# Fitting a minibinder to a RelE/ParE family toxin

How does a small protein grip a surface where positive charges lie among oily and aromatic groups? Arginine and lysine have charged tips that favor water or acidic partners, but also hydrocarbon stems that can be covered. This site, on a type II toxin-antitoxin system RelE/ParE family toxin from Pirellulaceae, mixes both with tyrosines, histidines and nonpolar side chains.

Target sequence: MNYRFHPEAESELHEAYDYYEAKREGLGGRFGEAFREALARVLQRPLAWGLLEAPYRLCRLKRFPYGILYEPREEEVIIVAVMHLHRGPGYWKDRVGPQ

The starting binder, 90 residues long: QSFYVDGEEEEEEGLSPEHKEAVKTYRKRLKELKKRFGDDVVALLSAEEEEGETEYWLTAEYKDKVLIIEFDNFDQLDAIFDRVIKAFDQ

This is the structural model for those sequences.
Amino acid sequence: MNYRFHPEAESELHEAYDYYEAKREGLGGRFGEAFREALARVLQRPLAWGLLEAPYRLCRLKRFPYGILYEPREEEVIIVAVMHLHRGPGYWKDRVGPQ
Amino acid sequence: QSFYVDGEEEEEEGLSPEHKEAVKTYRKRLKELKKRFGDDVVALLSAEEEEGETEYWLTAEYKDKVLIIEFDNFDQLDAIFDRVIKAFDQ
Repeated sequence: MNYRFHPEAESELHEAYDYYEAKREGLGGRFGEAFREALARVLQRPLAWGLLEAPYRLCRLKRFPYGILYEPREEEVIIVAVMHLHRGPGYWKDRVGPQ
Repeated sequence: QSFYVDGEEEEEEGLSPEHKEAVKTYRKRLKELKKRFGDDVVALLSAEEEEGETEYWLTAEYKDKVLIIEFDNFDQLDAIFDRVIKAFDQ
């Protein structure tokens, strides 16, 4: 299954990595590992994870309070956000919308 | 077999009675953290079973403080929350 990032989601990934690395050397790497594992779960089974708000689904990272917010499409997955689970609800909605 | 508990109502599906008891302790202690430090406190209890082993993690965040604590068994959870409270009080 192919995937692509919304530009703001890609920025969030890098920001989270830098945030944890600043807290402790090597912690950004552990975050990156947890992200890659979660992304693999999304790509293997795009429809298995819970709906946050249709069609958008959320797959949580292990050990970190983050999730991959994504839209499964016919031939690809769109990563809409790499979101901290306790941020304000719906902050990502201006990244998506009517065509 | 894995689960997360990161707040209010989380699934307990597929885990042992011991894991269900851990979730009860977590919910009680999270409520205590929020009463003491506010609703901005994050606590994530997670567990992953792999080849007969279970790894337990508590991730706690408050302002600029982050604690990621691995532990081995259910009896440690209250002590781990005590560490978190002490760290967040500083």

All structures and binding outcomes here are computed, and none is measured. Each trial makes one or two replacements in the template, meaning the best binder so far.

## Valine 42 to proline and glutamate 61 to aspartate

Does changing valine 42 to proline and glutamate 61 to aspartate weaken the interaction? Yes, it is predicted to weaken.

In the template, Val42 on strand 3 rests against the target's Pro65 and His86, while Glu61 on strand 4 hydrogen-bonds to the target's Tyr20 and His84. The variant cannot be placed reliably. Proline may disturb the strand, and the shorter aspartate may fail to reach its partners.

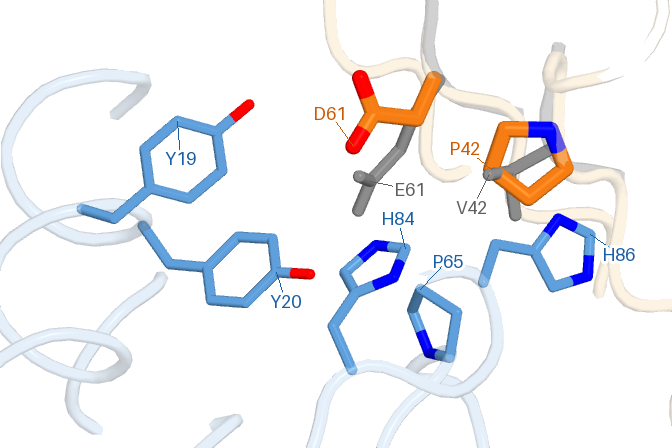
Valine 42 to proline and glutamate 61 to aspartate, overlaid on the earlier pose, with old side chains gray, new ones orange, and target Tyr19, Tyr20, Pro65, His84 and His86 blue. Throughout, dashed lines are the polar contacts of just the one model drawn; the description keeps to bonds found in a majority of the models.

## Glutamate 9 to tyrosine

Briefly, what does glutamate 9 to tyrosine do to binding? It improves it, in the prediction.

Glu9, on strand 2, has no lasting partner, whereas tyrosine lies against the target's Arg60. An aromatic ring suits arginine's flat charged group, which may explain the gain. The binder also gains a hydrogen bond from Asp6 to target His86 and a salt bridge from Glu48 to target Lys62. Tyr9 enters the template.

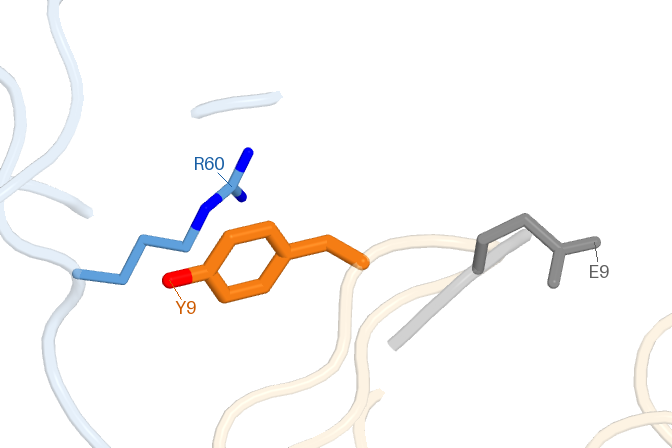
Glutamate 9 to tyrosine beside target Arg60, with the old binder overlaid on the new pose.

## Serine 2 to valine

Does serine 2 to valine leave binding unchanged? No, predicted binding goes down.

Ser2, on strand 1, makes no regular contact in this template. Valine reaches the target's Lys62, but the binder's Glu48 stops resting on that lysine and its Asp6 loses the hydrogen bond to target His86. The new contact seems not to repay those losses, and Ser2 stays.

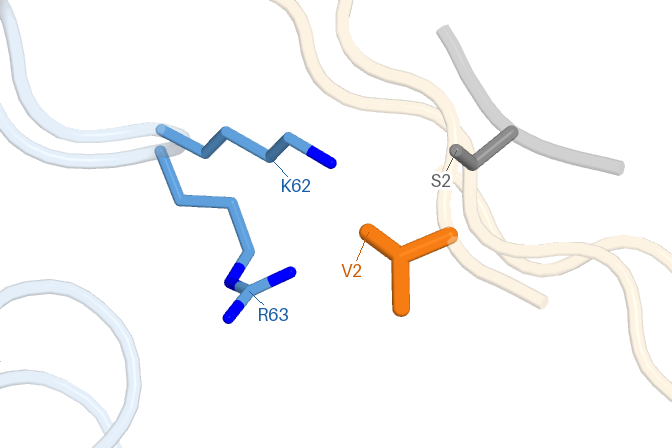
Serine 2 to valine near target Lys62 and Arg63, with the old binder overlaid on the new pose.

## Tyrosine 9 to leucine and threonine 59 to serine

With tyrosine 9 to leucine and threonine 59 to serine, is binding tightened or loosened? Loosened, by the look of the model.

Leucine still meets the target's Arg60, and serine, on strand 4, keeps threonine's hydrogen bond to the backbone of target Arg63. The contacts therefore leave the decline unexplained, though losing the ring or threonine's preference for strands could matter.

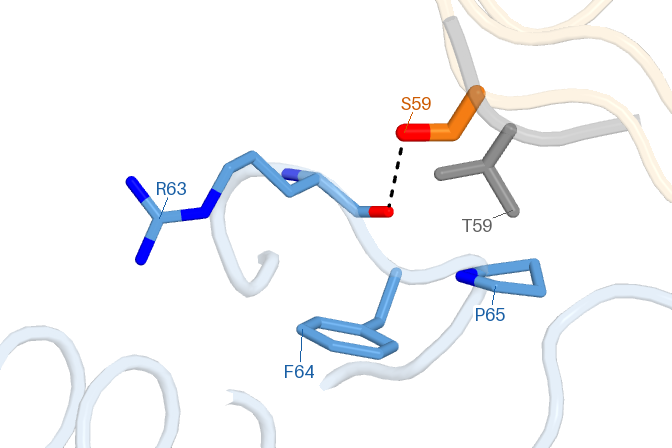
Threonine 59 to serine beside target Arg63, Phe64 and Pro65.

## Threonine 59 to tryptophan and glutamate 70 to valine

Does changing threonine 59 to tryptophan and glutamate 70 to valine weaken the interaction? Yes, the modelled interaction is far weaker.

The replacements remove the hydroxyl that bonds to the backbone of target Arg63 and the strand 5 carboxylate that pairs with target Arg30. No dependable arrangement of the complex emerges. Tryptophan may be too bulky here, but the trial does not separate the two effects.

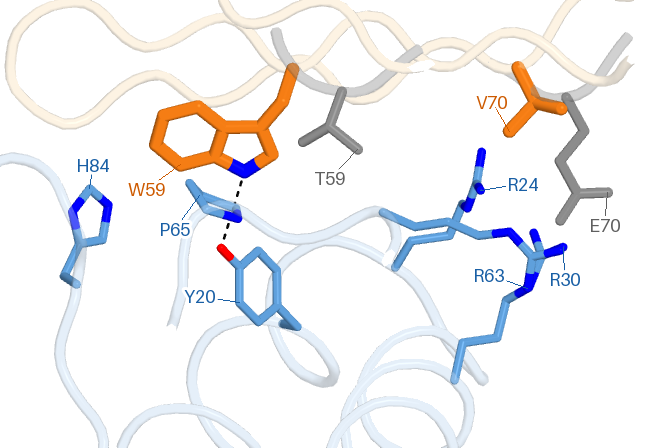
Threonine 59 to tryptophan and glutamate 70 to valine, with target Tyr20, Arg24, Arg30, Arg63, Pro65 and His84.

## Leucine 44 to isoleucine and glutamate 70 to phenylalanine

In short, how do leucine 44 to isoleucine and glutamate 70 to phenylalanine affect binding? They are predicted to impair it severely.

Leu44, on strand 3, nestles against the target's Arg63, Phe64 and Pro65. Isoleucine branches nearer the backbone and may fit poorly, while phenylalanine cannot reproduce Glu70's salt bridge to target Arg30. Either could be responsible, and the variant's placement is too uncertain to show new contacts.

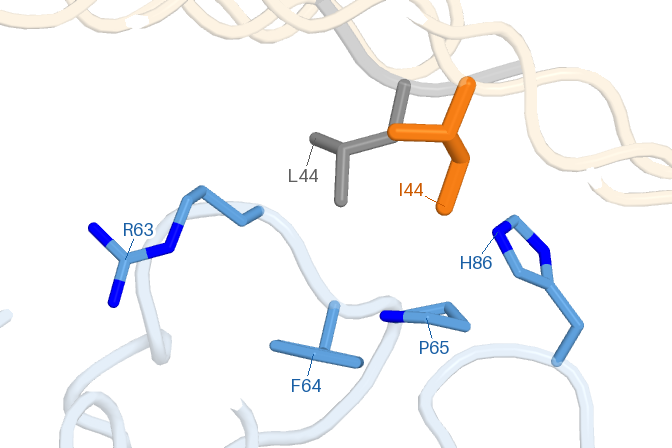
Leucine 44 to isoleucine, with target Arg63, Phe64, Pro65 and His86.

## Leucine 44 to phenylalanine

Does leucine 44 to phenylalanine leave binding unchanged? No, computed binding falls sharply.

This time position 44 changes alone, and the binder finds no convincing position on the target. Both side chains are hydrophobic, so the target's patch from Arg63 to Pro65 probably selects for leucine's size and shape.

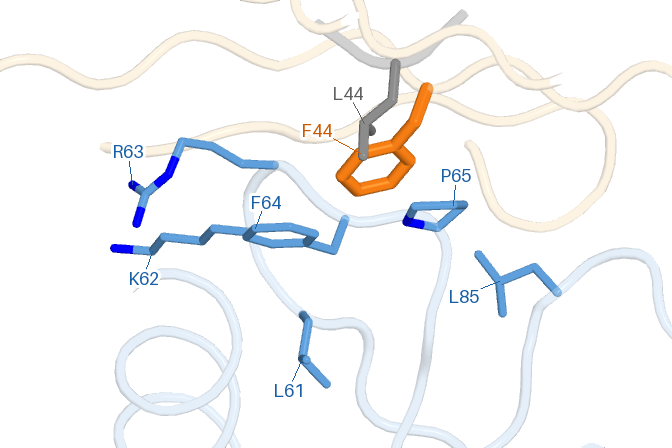
Leucine 44 to phenylalanine, with target Leu61 through Pro65 and Leu85.

## Glutamate 61 to methionine

With glutamate 61 to methionine, is binding tightened or loosened? Greatly loosened, according to the prediction.

Glu61 lies against the target's Pro65 and hydrogen-bonds to its Tyr20 and His84. Methionine has similar reach but no carboxylate, and gives no trustworthy complex. Together with the aspartate trial, this suggests a need for both glutamate's length and its oxygens.

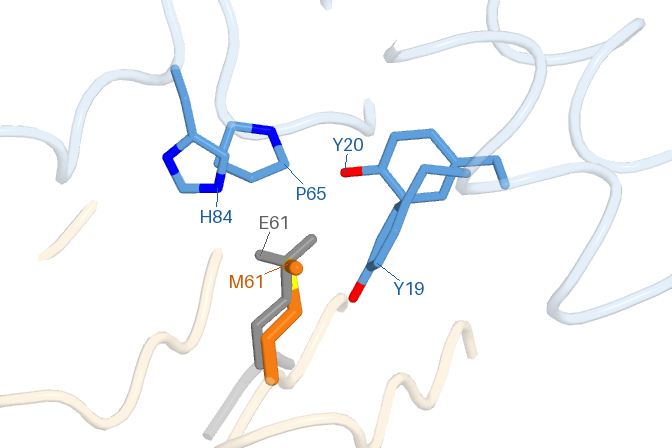
Glutamate 61 to methionine, with target Tyr19, Tyr20, Pro65 and His84.

## Tyrosine 9 to phenylalanine

Does tyrosine 9 to phenylalanine weaken the interaction? Yes, the computed interaction is weaker.

The ring still covers the target's Arg60, but the binder's Glu48 loses its packing and salt bridge with target Lys62. Tyrosine's hydroxyl has no identified partner on the target, so its benefit may be indirect. The template keeps Tyr9.

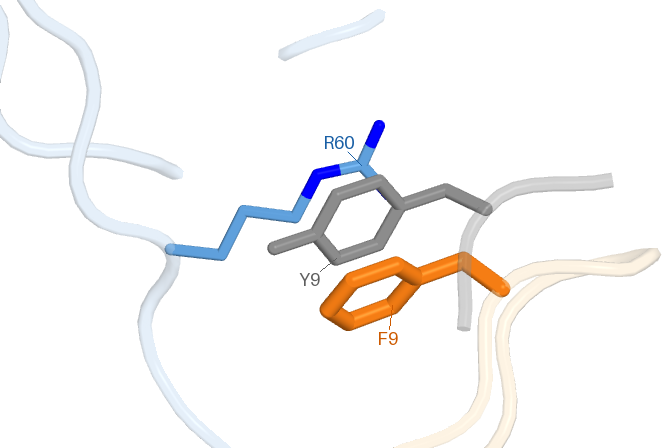
Tyrosine 9 to phenylalanine beside target Arg60.

## Tryptophan 57 to threonine and isoleucine 68 to phenylalanine

Briefly, what do tryptophan 57 to threonine and isoleucine 68 to phenylalanine do to binding? They improve predicted binding greatly.

On strand 5, Ile68 touches the target's Leu27 and Phe64. Phenylalanine keeps those partners, extends to the target's Arg24, Arg30 and Arg63, and adds a backbone hydrogen bond with Arg24. On strand 4, Thr57 retains tryptophan's contact with Arg63 but gives up Arg30. Elsewhere, the binder's Glu48 no longer rests on target Lys62.

The smaller residue may make room for the ring to settle among the arginine stems, although neither replacement is tested alone. Both join Tyr9 in the template.

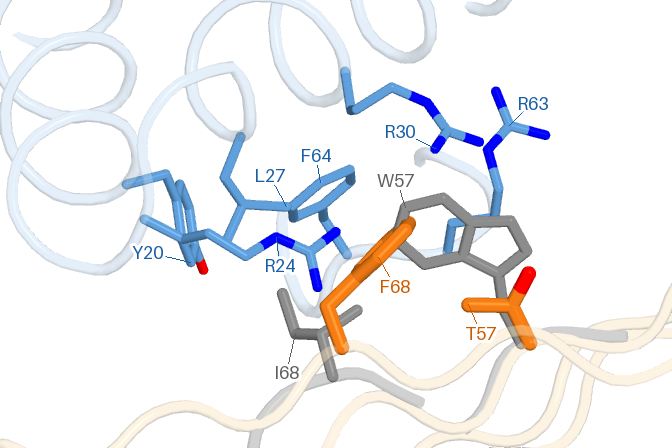
Tryptophan 57 to threonine and isoleucine 68 to phenylalanine, with target Tyr20, Arg24, Leu27, Arg30, Arg63 and Phe64.

## Aspartate 6 to glutamate and phenylalanine 68 to leucine

Do aspartate 6 to glutamate and phenylalanine 68 to leucine leave binding unchanged? No, it is expected to go down.

On strand 1, glutamate preserves the hydrogen bond to target His86 and shifts its packing to target Leu85. Leucine keeps only target Phe64 among the ring's partners, and the binder's Ser46 lets go of target Arg63. The shrunken contact at position 68 is a plausible cause, though glutamate may contribute.

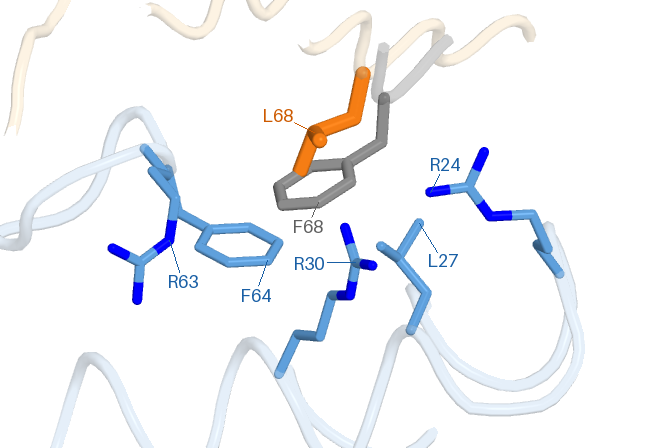
Phenylalanine 68 to leucine, with target Arg24, Leu27, Arg30, Arg63 and Phe64.

## Glutamate 8 to asparagine and serine 46 to threonine

With glutamate 8 to asparagine and serine 46 to threonine, is binding tightened or loosened? Seemingly neither, in the model.

Glu8, in a loop, has no stable partner, and asparagine only grazes the target's His86. On strand 3, threonine keeps serine's hydrogen bond to the backbone of target Arg63 and also meets target Lys62. That lysine gains packing from the binder's Glu48 but loses it from Tyr4. Neither replacement is carried forward.

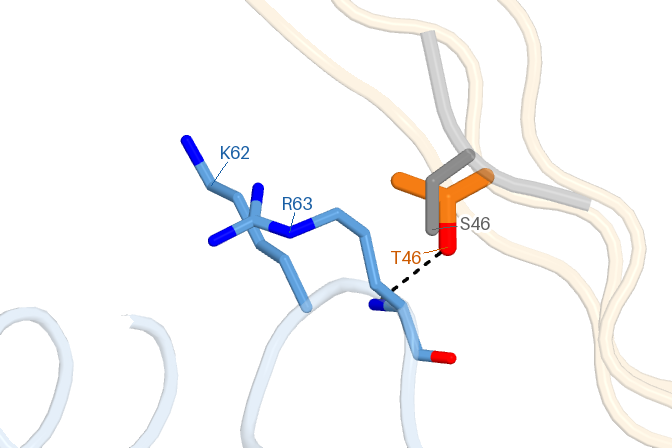
Serine 46 to threonine beside target Lys62 and Arg63.

## Glycine 7 to aspartate and serine 46 to threonine

Does changing glycine 7 to aspartate and serine 46 to threonine weaken the interaction? Yes, the predicted loss is large.

Threonine again holds target Arg63, and aspartate brushes target His86 from a loop position that had no regular contact. The binder's Asp6 and Glu8 gain salt bridges to target Arg60. However, the target loses Tyr9's packing at Arg60, Leu44's at Pro65 and Asp6's hydrogen bond at His86. Extra charge pairs apparently cannot make up for the altered fit.

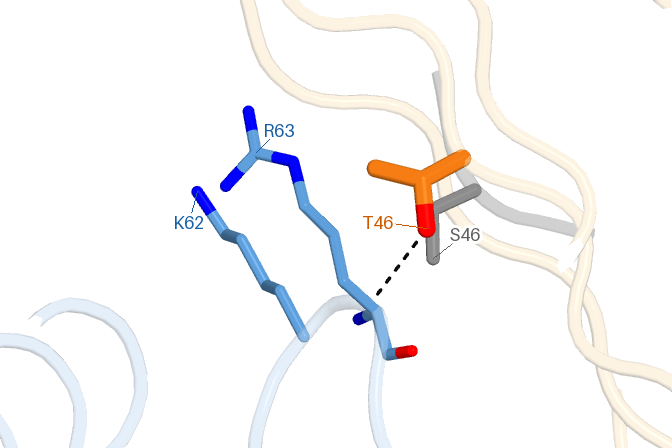
Serine 46 to threonine, with target Lys62 and Arg63.

## Histidine 19 to asparagine

In short, how does histidine 19 to asparagine affect binding? It has essentially no predicted effect.

This position is on the binder's first helix, and neither side chain engages the target consistently, which fits the outcome. The template is unchanged.

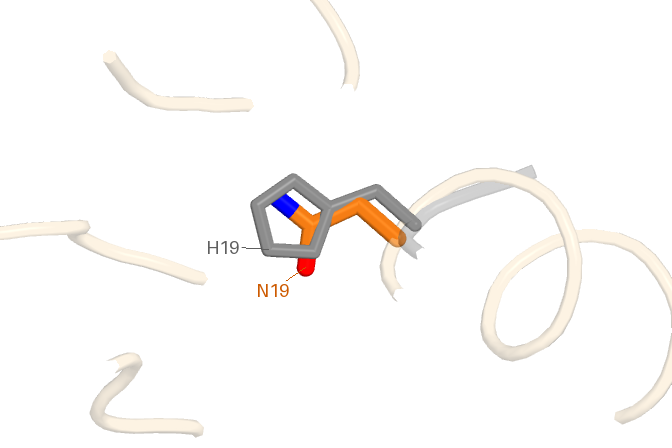
Histidine 19 to asparagine, with no target residue near enough to draw.

## Aspartate 64 to threonine and glutamate 70 to methionine

Do aspartate 64 to threonine and glutamate 70 to methionine leave binding unchanged? No, modelled binding goes down.

Loop position 64 keeps its backbone hydrogen bond with target Lys23. Methionine lies against target Arg30 but cannot pair with its charge as Glu70 does. That loss may explain the decline, although it is not isolated. A new salt bridge from the binder's Asp6 to target Arg60 does not rescue the variant.

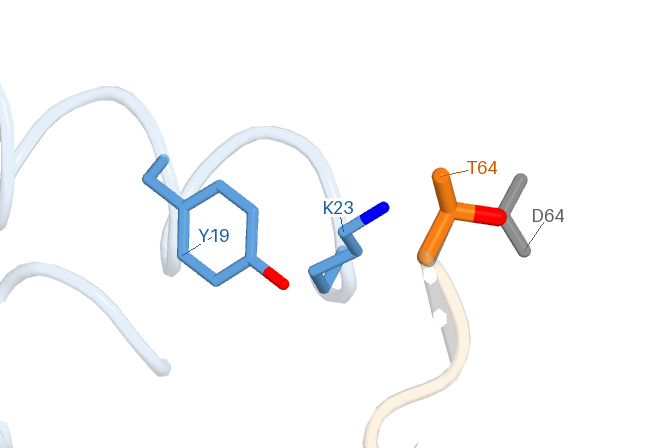
Aspartate 64 to threonine beside target Tyr19 and Lys23.

## Glycine 7 to aspartate

With glycine 7 to aspartate alone, is binding tightened or loosened? Much loosened, by the look of the prediction.

Aspartate again just skims the target's His86, and the binder's Tyr9 again leaves target Arg60, while its Glu55 gains a salt bridge to target Arg63. The replacement is thus harmful even without Thr46. Glycine may allow a loop shape that positions Tyr9.

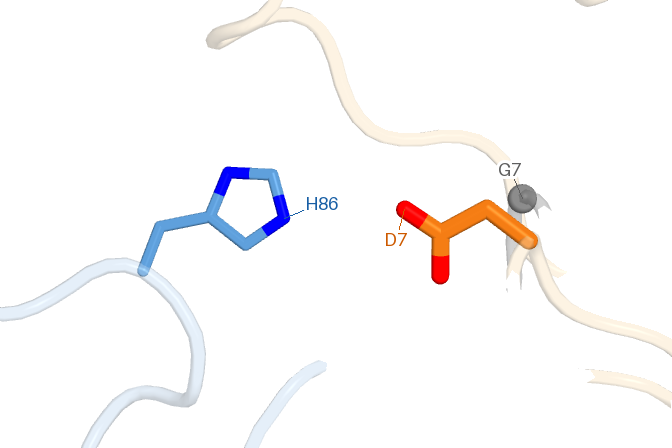
Glycine 7 to aspartate beside target His86.

## Arginine 29 to asparagine

Does arginine 29 to asparagine weaken the interaction? No, the computed interaction is essentially unaffected.

Neither residue keeps contact with the target from this spot on the binder's first helix, so there is probably little to gain or lose. Arg29 stays.

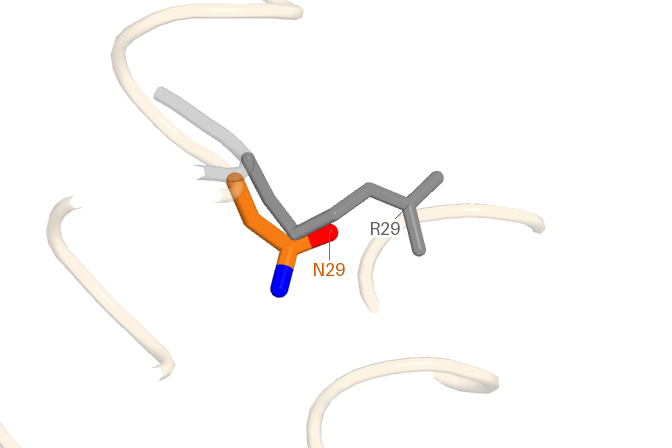
Arginine 29 to asparagine, with no target residue near enough to draw.

## Glutamate 8 to asparagine

Briefly, what does glutamate 8 to asparagine alone do to binding? It strongly impairs predicted binding.

Glu8 has no lasting contact, and asparagine scarcely reaches target Arg60. The binder's Glu48 gains packing on target Lys62, but its Asp6 loses the hydrogen bond to target His86. The same replacement is tolerated alongside Thr46, so its cost seems to depend on context, and the contacts do not fully explain its size.

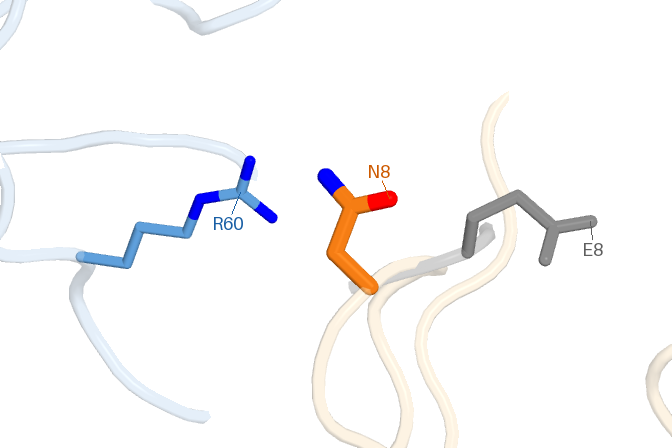
Glutamate 8 to asparagine near target Arg60, with the old binder overlaid on the new pose.

## Valine 42 to leucine and threonine 57 to glutamate

Do valine 42 to leucine and threonine 57 to glutamate leave binding unchanged? No, expected binding drops steeply.

In the template, Val42 fits against the target's Pro65 and His86, and Thr57 against its Arg63. The variant has no reliable bound arrangement. Both replacements lengthen a compact, strand-favoring side chain, so crowding is possible at either position.

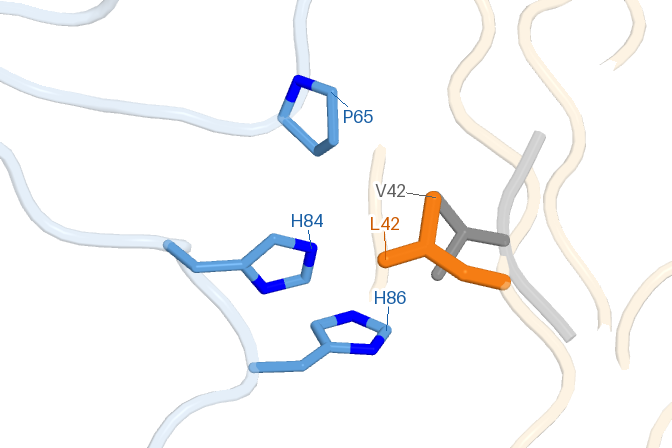
Valine 42 to leucine, with target Pro65, His84 and His86.

## What does this target want from a binder?

The best design carries glutamate 9 to tyrosine, tryptophan 57 to threonine and isoleucine 68 to phenylalanine. It is predicted to bind far better than the start, with a confidently modelled interface.

Its sequence: QSFYVDGEYEEEEGLSPEHKEAVKTYRKRLKELKKRFGDDVVALLSAEEEEGETEYTLTAEYKDKVLFIEFDNFDQLDAIFDRVIKAFDQ

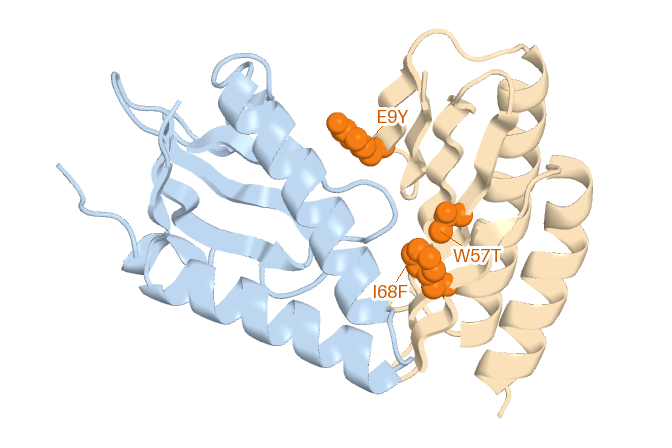
The whole final complex, with the target pale blue, the binder pale orange and side chains that differ from the start as orange spheres.

The predictions favor aromatic rings against the target's arginines: tyrosine at binder position 9 for Arg60, and phenylalanine at 68, accompanied by threonine at 57, for the arginine-lined patch around Leu27 and Phe64. Near the target's Pro65 they favor leucine at 44 and, on evidence from paired replacements only, valine at 42.

Among polar contacts, support is clearest for the binder's Glu61, which bonds to target Tyr20 and His84 and, in the final design, pairs with Arg87. The favored design also keeps Glu70 opposite target Arg30, Asp6 opposite target His86, and small hydroxyl side chains at 46 and 59 along the backbone of target Arg63.

The predictions argue against extra bulk at 44, removing the carboxylate at 61, putting aspartate in place of Gly7, or putting asparagine at 8 on its own. Although the site is rich in positive charge, they do not reward acid added without regard to fit.